# Side-chain replacements in a minibinder against a DUF4254 protein

The target is the DUF4254 domain-containing protein from Nocardia brasiliensis.

Target sequence: MKNDLSAPLPTAATVRQSLPDYHQMSEAFQQAVGDKPGCHMILQLGSALAQLHRTSRIQPHRCGEADRRRTELVILIDNWVATHLPGRPGWPGPSTSLGVAADEMAAAQVDADHRLRHWESVGHHSVHEARDRLSKAANRWSDLVAEIVAAQPY

Starting minibinder sequence: MGYIPLSVEEIEEILARNAANPERVTRLTISILLHSGDGDDPAATQRRFIAALKAGDLDEAERLYPP

This is the structural model for those sequences.
């Protein structure tokens, strides 16, 4: 998995505006919505996405409500990117929504965690399937982050 | 007691109005998105919360939905 956010030299602005790698996102998904000081805004939004996926698993009759709330979190993520990582003049923005990529990875992480906890009832193959989906989602995240970072001035 | 959806335009308006406090306004927005509305009149409380965010009154918003 590529974590190549290092192409530009680090600065205070770069540190504040850089995007989390998939390891940081995975850690945020596995924690409750937190108030960790200094936590990147994208990590806070990602943690909220994962919480909604967990709630949907526990209360499936409310999945429509959770879907709408996740859509709004996706909008917040995409707005953050547009505001803080607008790119060079003429750049049309990322090829796909970073918010959707975060939501897909959160869903995959929550599902993988669930199947691991219940591996004896769901089976080894089922755990492997969930890990494979998570790996693919992490690859898409990493590729999109690299696309966005490469589009910034410098 | 349904959740009141926020449009893209409303989210952008809230963020622009509170651009001096972007982390605080985002935390407050996360808080309302994660809470199911307990209380006497959750839809009314949510409307007041959204109105406070649109007015830039983050203290009132936090009073209505503490993070």
């Amino acid at each position: 998995m590529k974590n190549d956010l290092s192409a530009p030299l680090p600065t205070a602005a770069t540190v504040r505006q850089s995007l989390p790698d998939y390891h940081q996102m995975s850690e945020a998904f596995q924690q409750a919505v937190g108030d960790k000081p200094g936590c990147h805004m994208i990590l806070q939004l990602g943690s909220a996405l994962a919480q909604l996926h967990r709630t949907s698993r526990i209360q499936p009759h409310r999945c429509g409500e959770a879907d709408r709330r996740r859509t709004e979190l996706v909008i917040l993520i995409d707005n953050w990117v547009a505001t803080h990582l607008p790119g060079r003049p003429g750049w049309p923005g990322p090829s796909t929504s970073l918010g959707v990529a975060a939501d897909e990875m959160a869903a995959a992480q929550v599902d993988a965690d669930h199947r691991l906890r219940h591996w004896e009832s769901v089976g080894h193959h089922s755990v492997h399937e969930a890990r494979d989906r998570l790996s693919k989602a992490a690859n898409r995240w990493s590729d999109l982050v690299a696309e966005i970072v490469a589009a910034q001035p410098y | 007691m349904g959740y009141i959806p926020l449009s893209v335009e409303e989210i952008e308006e809230i963020l622009a109005r509170n651009a001096a406090n972007p982390e605080r306004v985002t935390r407050l927005t996360i808080s309302i998105l994660l809470h199911s509305g307990d209380g006497d009149d959750p839809a009314a409380t949510q409307r007041r919360f959204i109105a406070a965010l649109k007015a830039g009154d983050l203290d009132e918003a936090e009073r209505l939905y503490p993070p």

Every structure and every effect on binding described here comes from computation, not experiment.

## Trial 1: D38E

The D38E variant is predicted to bind more strongly than the starting design, and it becomes the baseline. The replacement lengthens an acidic side chain in a binder loop by one methylene group. Neither Asp38 nor Glu38 holds a lasting contact with the target, and binder Tyr3 loses its packing against target Glu65, so the contacts leave the gain unexplained.

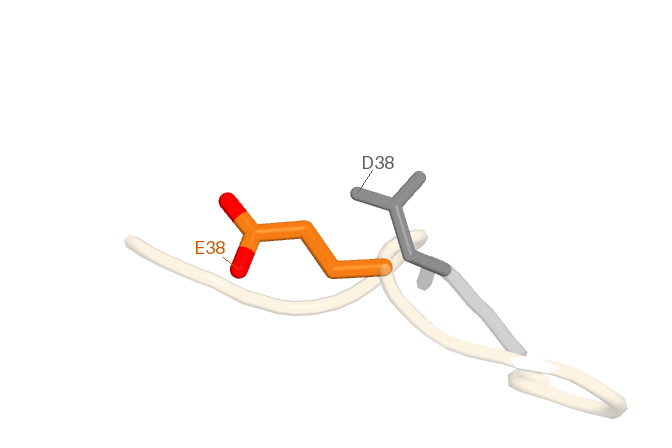
D38E, with the old side chain gray and the new one orange; target residues, blue in these close-ups, are too distant to appear here. Here and below, any dashes link polar atoms that lie close in one sampled model; the discussion ignores those that don't recur across predictions.

## Trial 2: L33D

With L33D, predicted binding goes down, so Leu33 stays. From the binder's second helix, this leucine rests against target Arg69, Glu72 and Leu73 and makes a backbone hydrogen bond to Arg69. Aspartate keeps only Arg69, now through a salt bridge, while neighbouring binder Leu34 leaves target Ala48, Gln51 and Leu52. The new charge pair apparently cannot repay the lost packing.

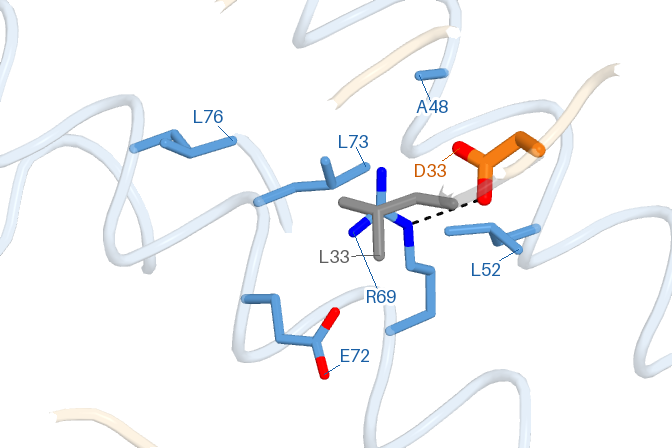
L33D among target Ala48, Leu52, Arg69, Glu72, Leu73 and Leu76.

## Trial 3: L6Y

The L6Y mutant is expected to bind less avidly than the baseline and is set aside. In the binder's opening loop, leucine and tyrosine both lie against target Glu72 and hydrogen-bond to it through the backbone. Binder Leu34 also gains a contact with target Val33. Nothing in these contacts accounts for the decline.

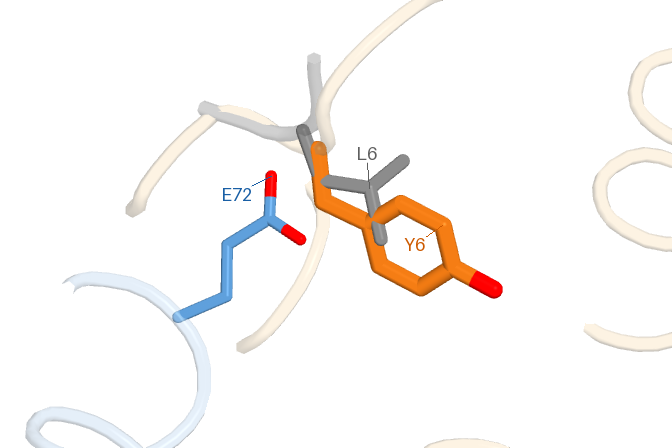
L6Y beside target Glu72.

## Trial 4: R27T

In summary, R27T is a predicted setback, and Arg27 is retained. This arginine reaches from the binder's second helix to touch target Pro37 and hydrogen-bond to the backbone of Asp35. The much shorter threonine only grazes target Met41. The binder shifts, its Leu33 losing target Glu72 and its Leu34 losing Ala48 and Gln51, which suggests that arginine's reach helps seat the helix.

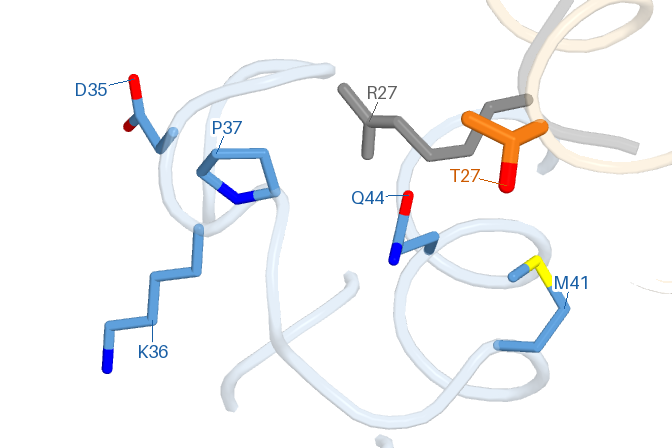
R27T with target Asp35, Lys36, Pro37, Met41 and Gln44.

## Trial 5: L15D/L33F

As for L15D/L33F, modelled binding is far looser, and the baseline stands. Leu15, in the binder's first helix, normally covers target Leu76 and Asn79, while binder Leu33 meets Arg69, Glu72 and Leu73. The variant cannot be placed reliably on the target, so its contacts are unknown. A charge facing nonpolar Leu76 or a bulky ring at position 33 could be responsible, but this trial cannot separate them.

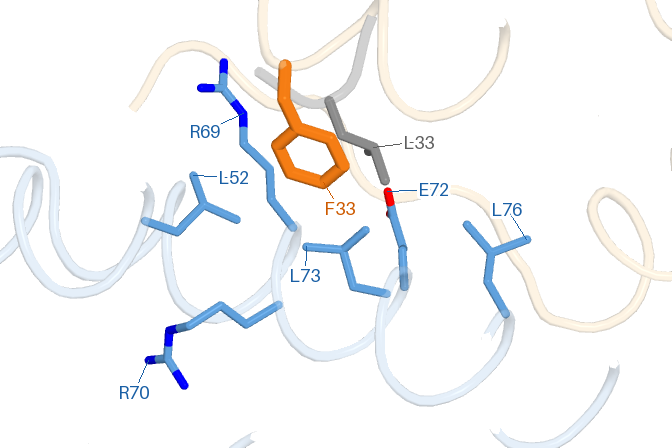
L33F, with the variant overlaid on the earlier design's pose, near target Leu52, Arg69, Arg70, Glu72, Leu73 and Leu76.

## Trial 6: L15T/S36E

The L15T/S36E variant seems, by prediction, to bind less strongly than the baseline and is dropped. Binder Thr15 hydrogen-bonds to target Asn79 but gives up leucine's packing there and on Leu76. In the binder loop after the second helix, Glu36 trades serine's backbone and side-chain hydrogen bonds with target Arg69 for a salt bridge to Arg62. Either exchange may be costly, even though binder His35 picks up a backbone hydrogen bond to Arg69.

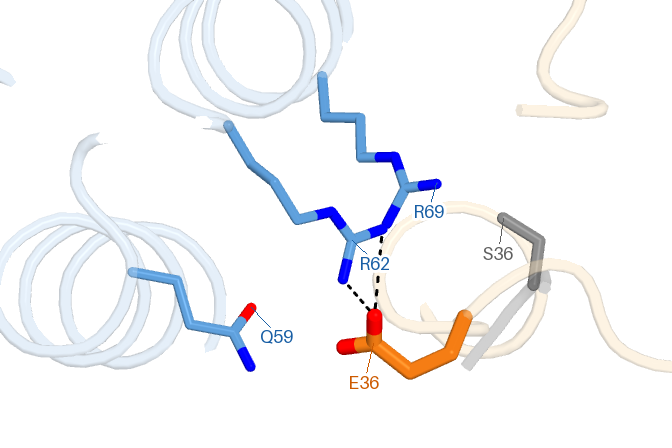
S36E with target Gln59, Arg62 and Arg69.

## Trial 7: T29L

With T29L, computed binding goes up sharply, and Leu29 joins Glu38 in the baseline. Both threonine and leucine at this site in the binder's second helix contact target Leu76. Leucine is larger and has no hydroxyl group, so it probably covers that hydrophobic partner better. Elsewhere, binder Tyr3 regains target Glu65, and binder Leu34 reaches target Val33.

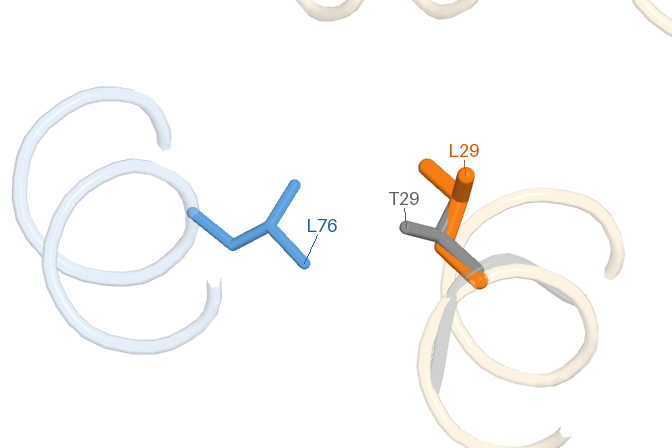
T29L against target Leu76.

## Trial 8: L34P

The L34P mutant is expected to bind less avidly, so the baseline keeps Leu34. This residue of the binder's second helix nestles among target Val33, Ala48, Gln51 and Leu52, whereas proline finds no stable partner. Binder Leu33 also loses its hydrogen bond to target Arg69 and its packing with Glu72 and Leu73. Proline lacks a backbone amide hydrogen and may distort the helix, spreading the damage to its neighbour.

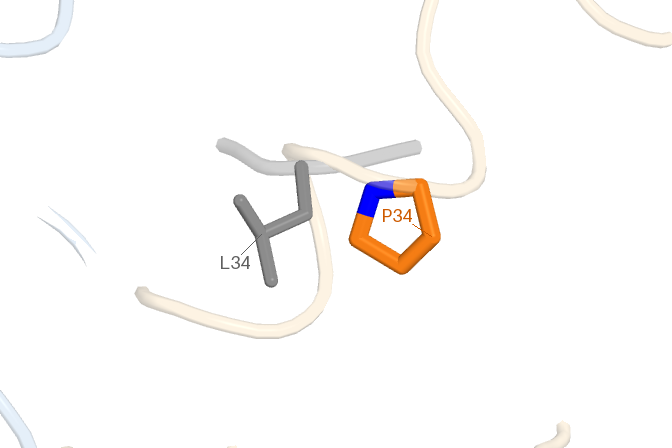
L34P, with the old binder overlaid on the new pose and no target residue near enough to draw.

## Trial 9: E23K/L33F

The prediction for E23K/L33F is a large setback, and neither replacement is kept. Both lie in the binder's second helix. Lys23 touches target Met41 as glutamate does. Phe33 preserves the backbone hydrogen bond to target Arg69 and the contacts with Glu72 and Leu73, but leans on Leu76 instead of Arg69. Binder Leu6 stops packing against target Glu72. The ring may fit poorly, although these modest changes do not clearly explain so large a drop.

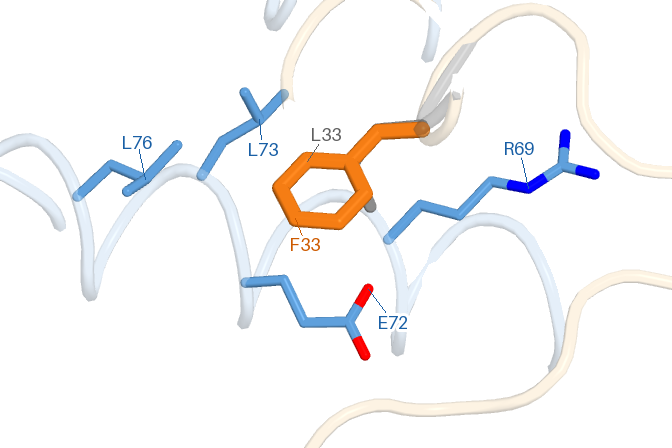
L33F with target Arg69, Glu72, Leu73 and Leu76.

## Trial 10: I32D

Turning to I32D, predicted binding is looser, and the baseline is unchanged. Ile32, in the binder's second helix, only brushes target Arg69. Aspartate brings a negative charge near target Glu72, and binder Leu6 loses its packing on that glutamate. Repulsion is a plausible cause: even a position with little direct contact can feel the target's charges.

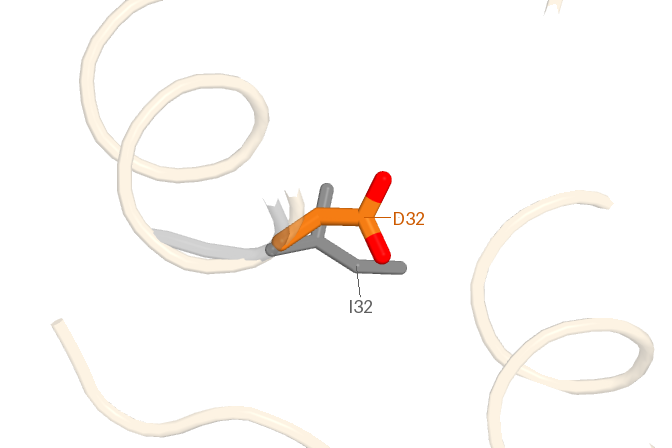
I32D, with no target residue close enough to be shown.

## Trial 11: L33Y/L34V

In the model, L33Y/L34V seems to bind far less strongly, so both leucines remain in the binder's second helix. Tyr33 still lies against target Arg69 but loses the backbone hydrogen bond, along with Glu72 and Leu73. The shorter Val34 retains only target Val33, and binder Ser36 loses its backbone hydrogen bond to Arg69. Enlarging one side chain while shrinking the next appears to spoil the fit, though each replacement's share is unknown.

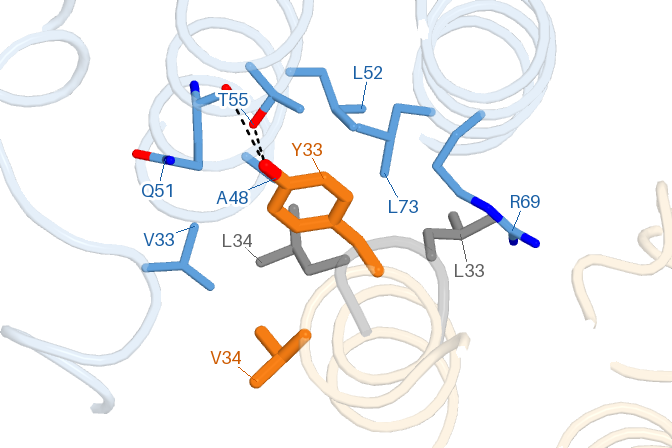
L33Y/L34V with target Val33, Ala48, Gln51, Leu52, Thr55, Arg69 and Leu73.

## Trial 12: L6K

With L6K, predicted binding falls steeply, and the replacement is discarded. Lysine might look like a natural partner for target Glu72, yet it hardly meets that residue, losing both leucine's packing and the backbone hydrogen bond. Binder Tyr3 also loses its hydrogen bond to Glu72 and its packing against target Glu65 and Arg69. Leu6 probably helps hold the binder's opening loop in position.

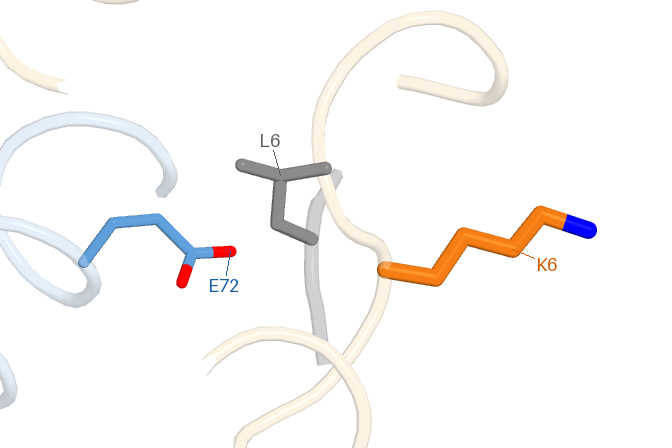
L6K beside target Glu72.

## Trial 13: L6E/E12K

The L6E/E12K mutant is expected to bind less avidly and is not carried forward. Binder Glu6 abandons target Glu72 and merely skims Arg68, while binder Tyr3 loses its Arg69 packing and its hydrogen bond to Glu72. In the binder's first helix, Lys12 lacks glutamate's faint contact with target Asn79. The pattern again suggests an unsettled opening loop, but E12K may contribute.

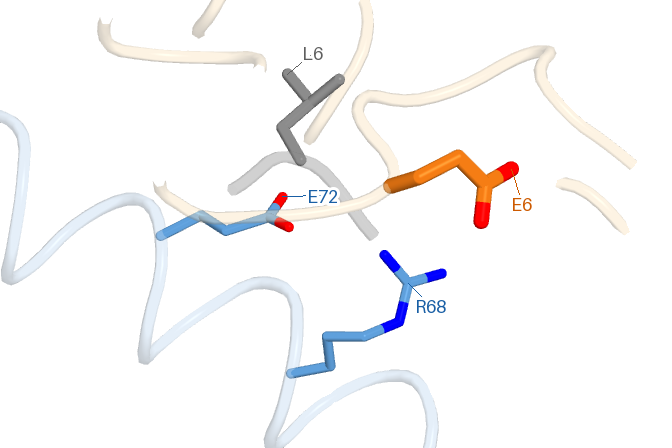
L6E with target Arg68 and Glu72.

## Trial 14: Y3S

Y3S amounts to a computed setback, so Tyr3 stays. From the binder's opening loop, tyrosine spreads across target Glu65, Arg69 and Glu72 and hydrogen-bonds to the last. Serine offers only a hydrogen bond to Arg69, and binder Ser36 loses its backbone bond to that arginine. The ring likely matters because long charged side chains also present carbon surfaces for packing.

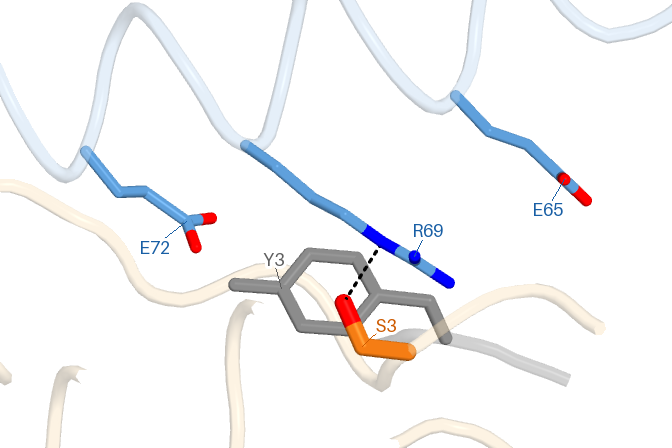
Y3S with target Glu65, Arg69 and Glu72.

## Trial 15: M1S/I32Y

As for M1S/I32Y, predicted binding is far tighter, and both replacements enter the baseline. At the tip of the binder's opening loop, Ser1 hydrogen-bonds to target Glu65, where methionine has no settled contact. Binder Tyr32, like isoleucine, only grazes target Arg69. Binder Glu38 gains a salt bridge to Arg69, though it also nears the like-charged Glu65, and binder Leu6, Leu33 and Leu34 each shed some packing. The new polar contacts may outweigh those costs, but neither replacement can be credited alone.

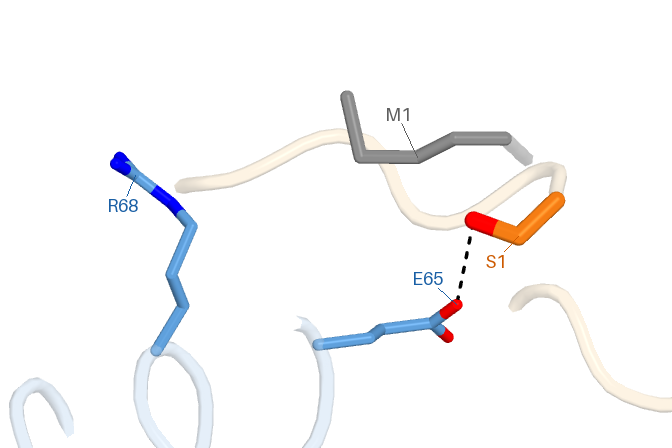
M1S with target Glu65 and Arg68.

## Trial 16: E23K/E38M

The E23K/E38M variant is predicted to bind about as strongly as the baseline, which stays in place. Binder Lys23 keeps the contact with target Met41. Binder Met38 gives up salt bridges to target Arg62 and Arg69 but also removes a negative charge near Glu65, so the effects may cancel. The result hints, without proving it, that L33F is the more harmful replacement in trial 9.

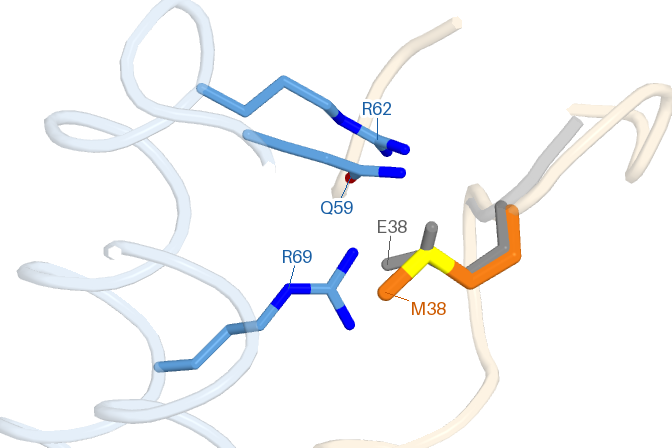
E38M with target Gln59, Arg62 and Arg69.

## Trial 17: V8Y

With V8Y, computed binding stays roughly level, and the baseline keeps Val8. In the binder's first helix, valine and tyrosine both rest on target Ile75. The site apparently has room for a ring, but the added bulk finds no new partner.

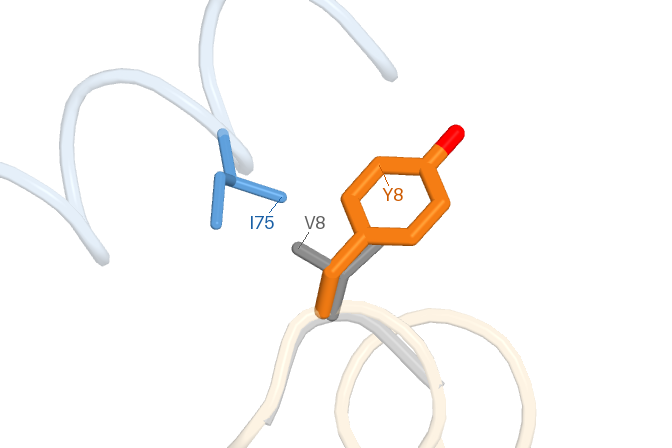
V8Y against target Ile75.

## The best design and what the target wants

The best design comes from trial 15 and carries M1S/T29L/I32Y/D38E. It is predicted to bind far better than the start, with a confidently modelled interface.

Final sequence: SGYIPLSVEEIEEILARNAANPERVTRLLISYLLHSGEGDDPAATQRRFIAALKAGDLDEAERLYPP

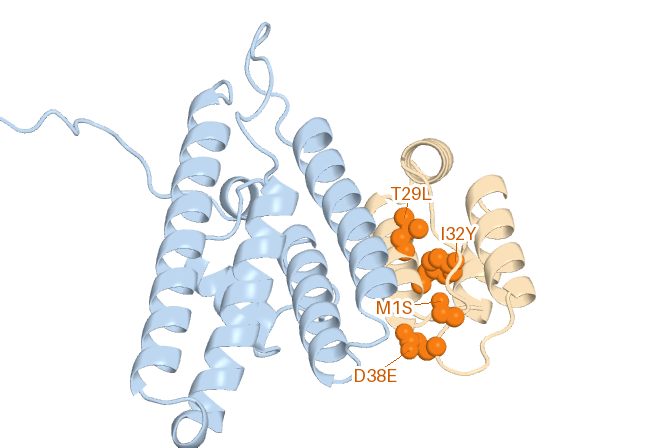
The whole final complex, with the target pale blue, the binder pale orange and the side chains that differ from the start as orange spheres.

The predictions favor a leucine-rich binder face. Leu15 and Leu29 cover target Leu76, Leu33 fits against Glu72 and Leu73, and Leu34 meets Ala48, Gln51 and Leu52. Leucine at position 29 gives the largest gain traceable to one replacement. Binder Ile11 and Ile30, never varied, extend this face toward target Ile75 and Leu45.

Around it, the predictions favor hydrogen bonds to the target's charged Glu65, Arg69 and Glu72, supplied by binder Tyr3, the backbone of Leu6, Ser36, and Ser1, which is tested only together with Tyr32. Binder position 27 prefers long arginine to threonine, and position 38 prefers glutamate to aspartate, while V8Y and E23K/E38M are tolerated.

On the binder, the predictions argue against tyrosine or a charge at position 6, serine at 3, aspartate at 32 or 33, and proline at 34. Polar residues at 15 and aromatic rings at 33 also look unfavorable, although that evidence comes only from paired replacements.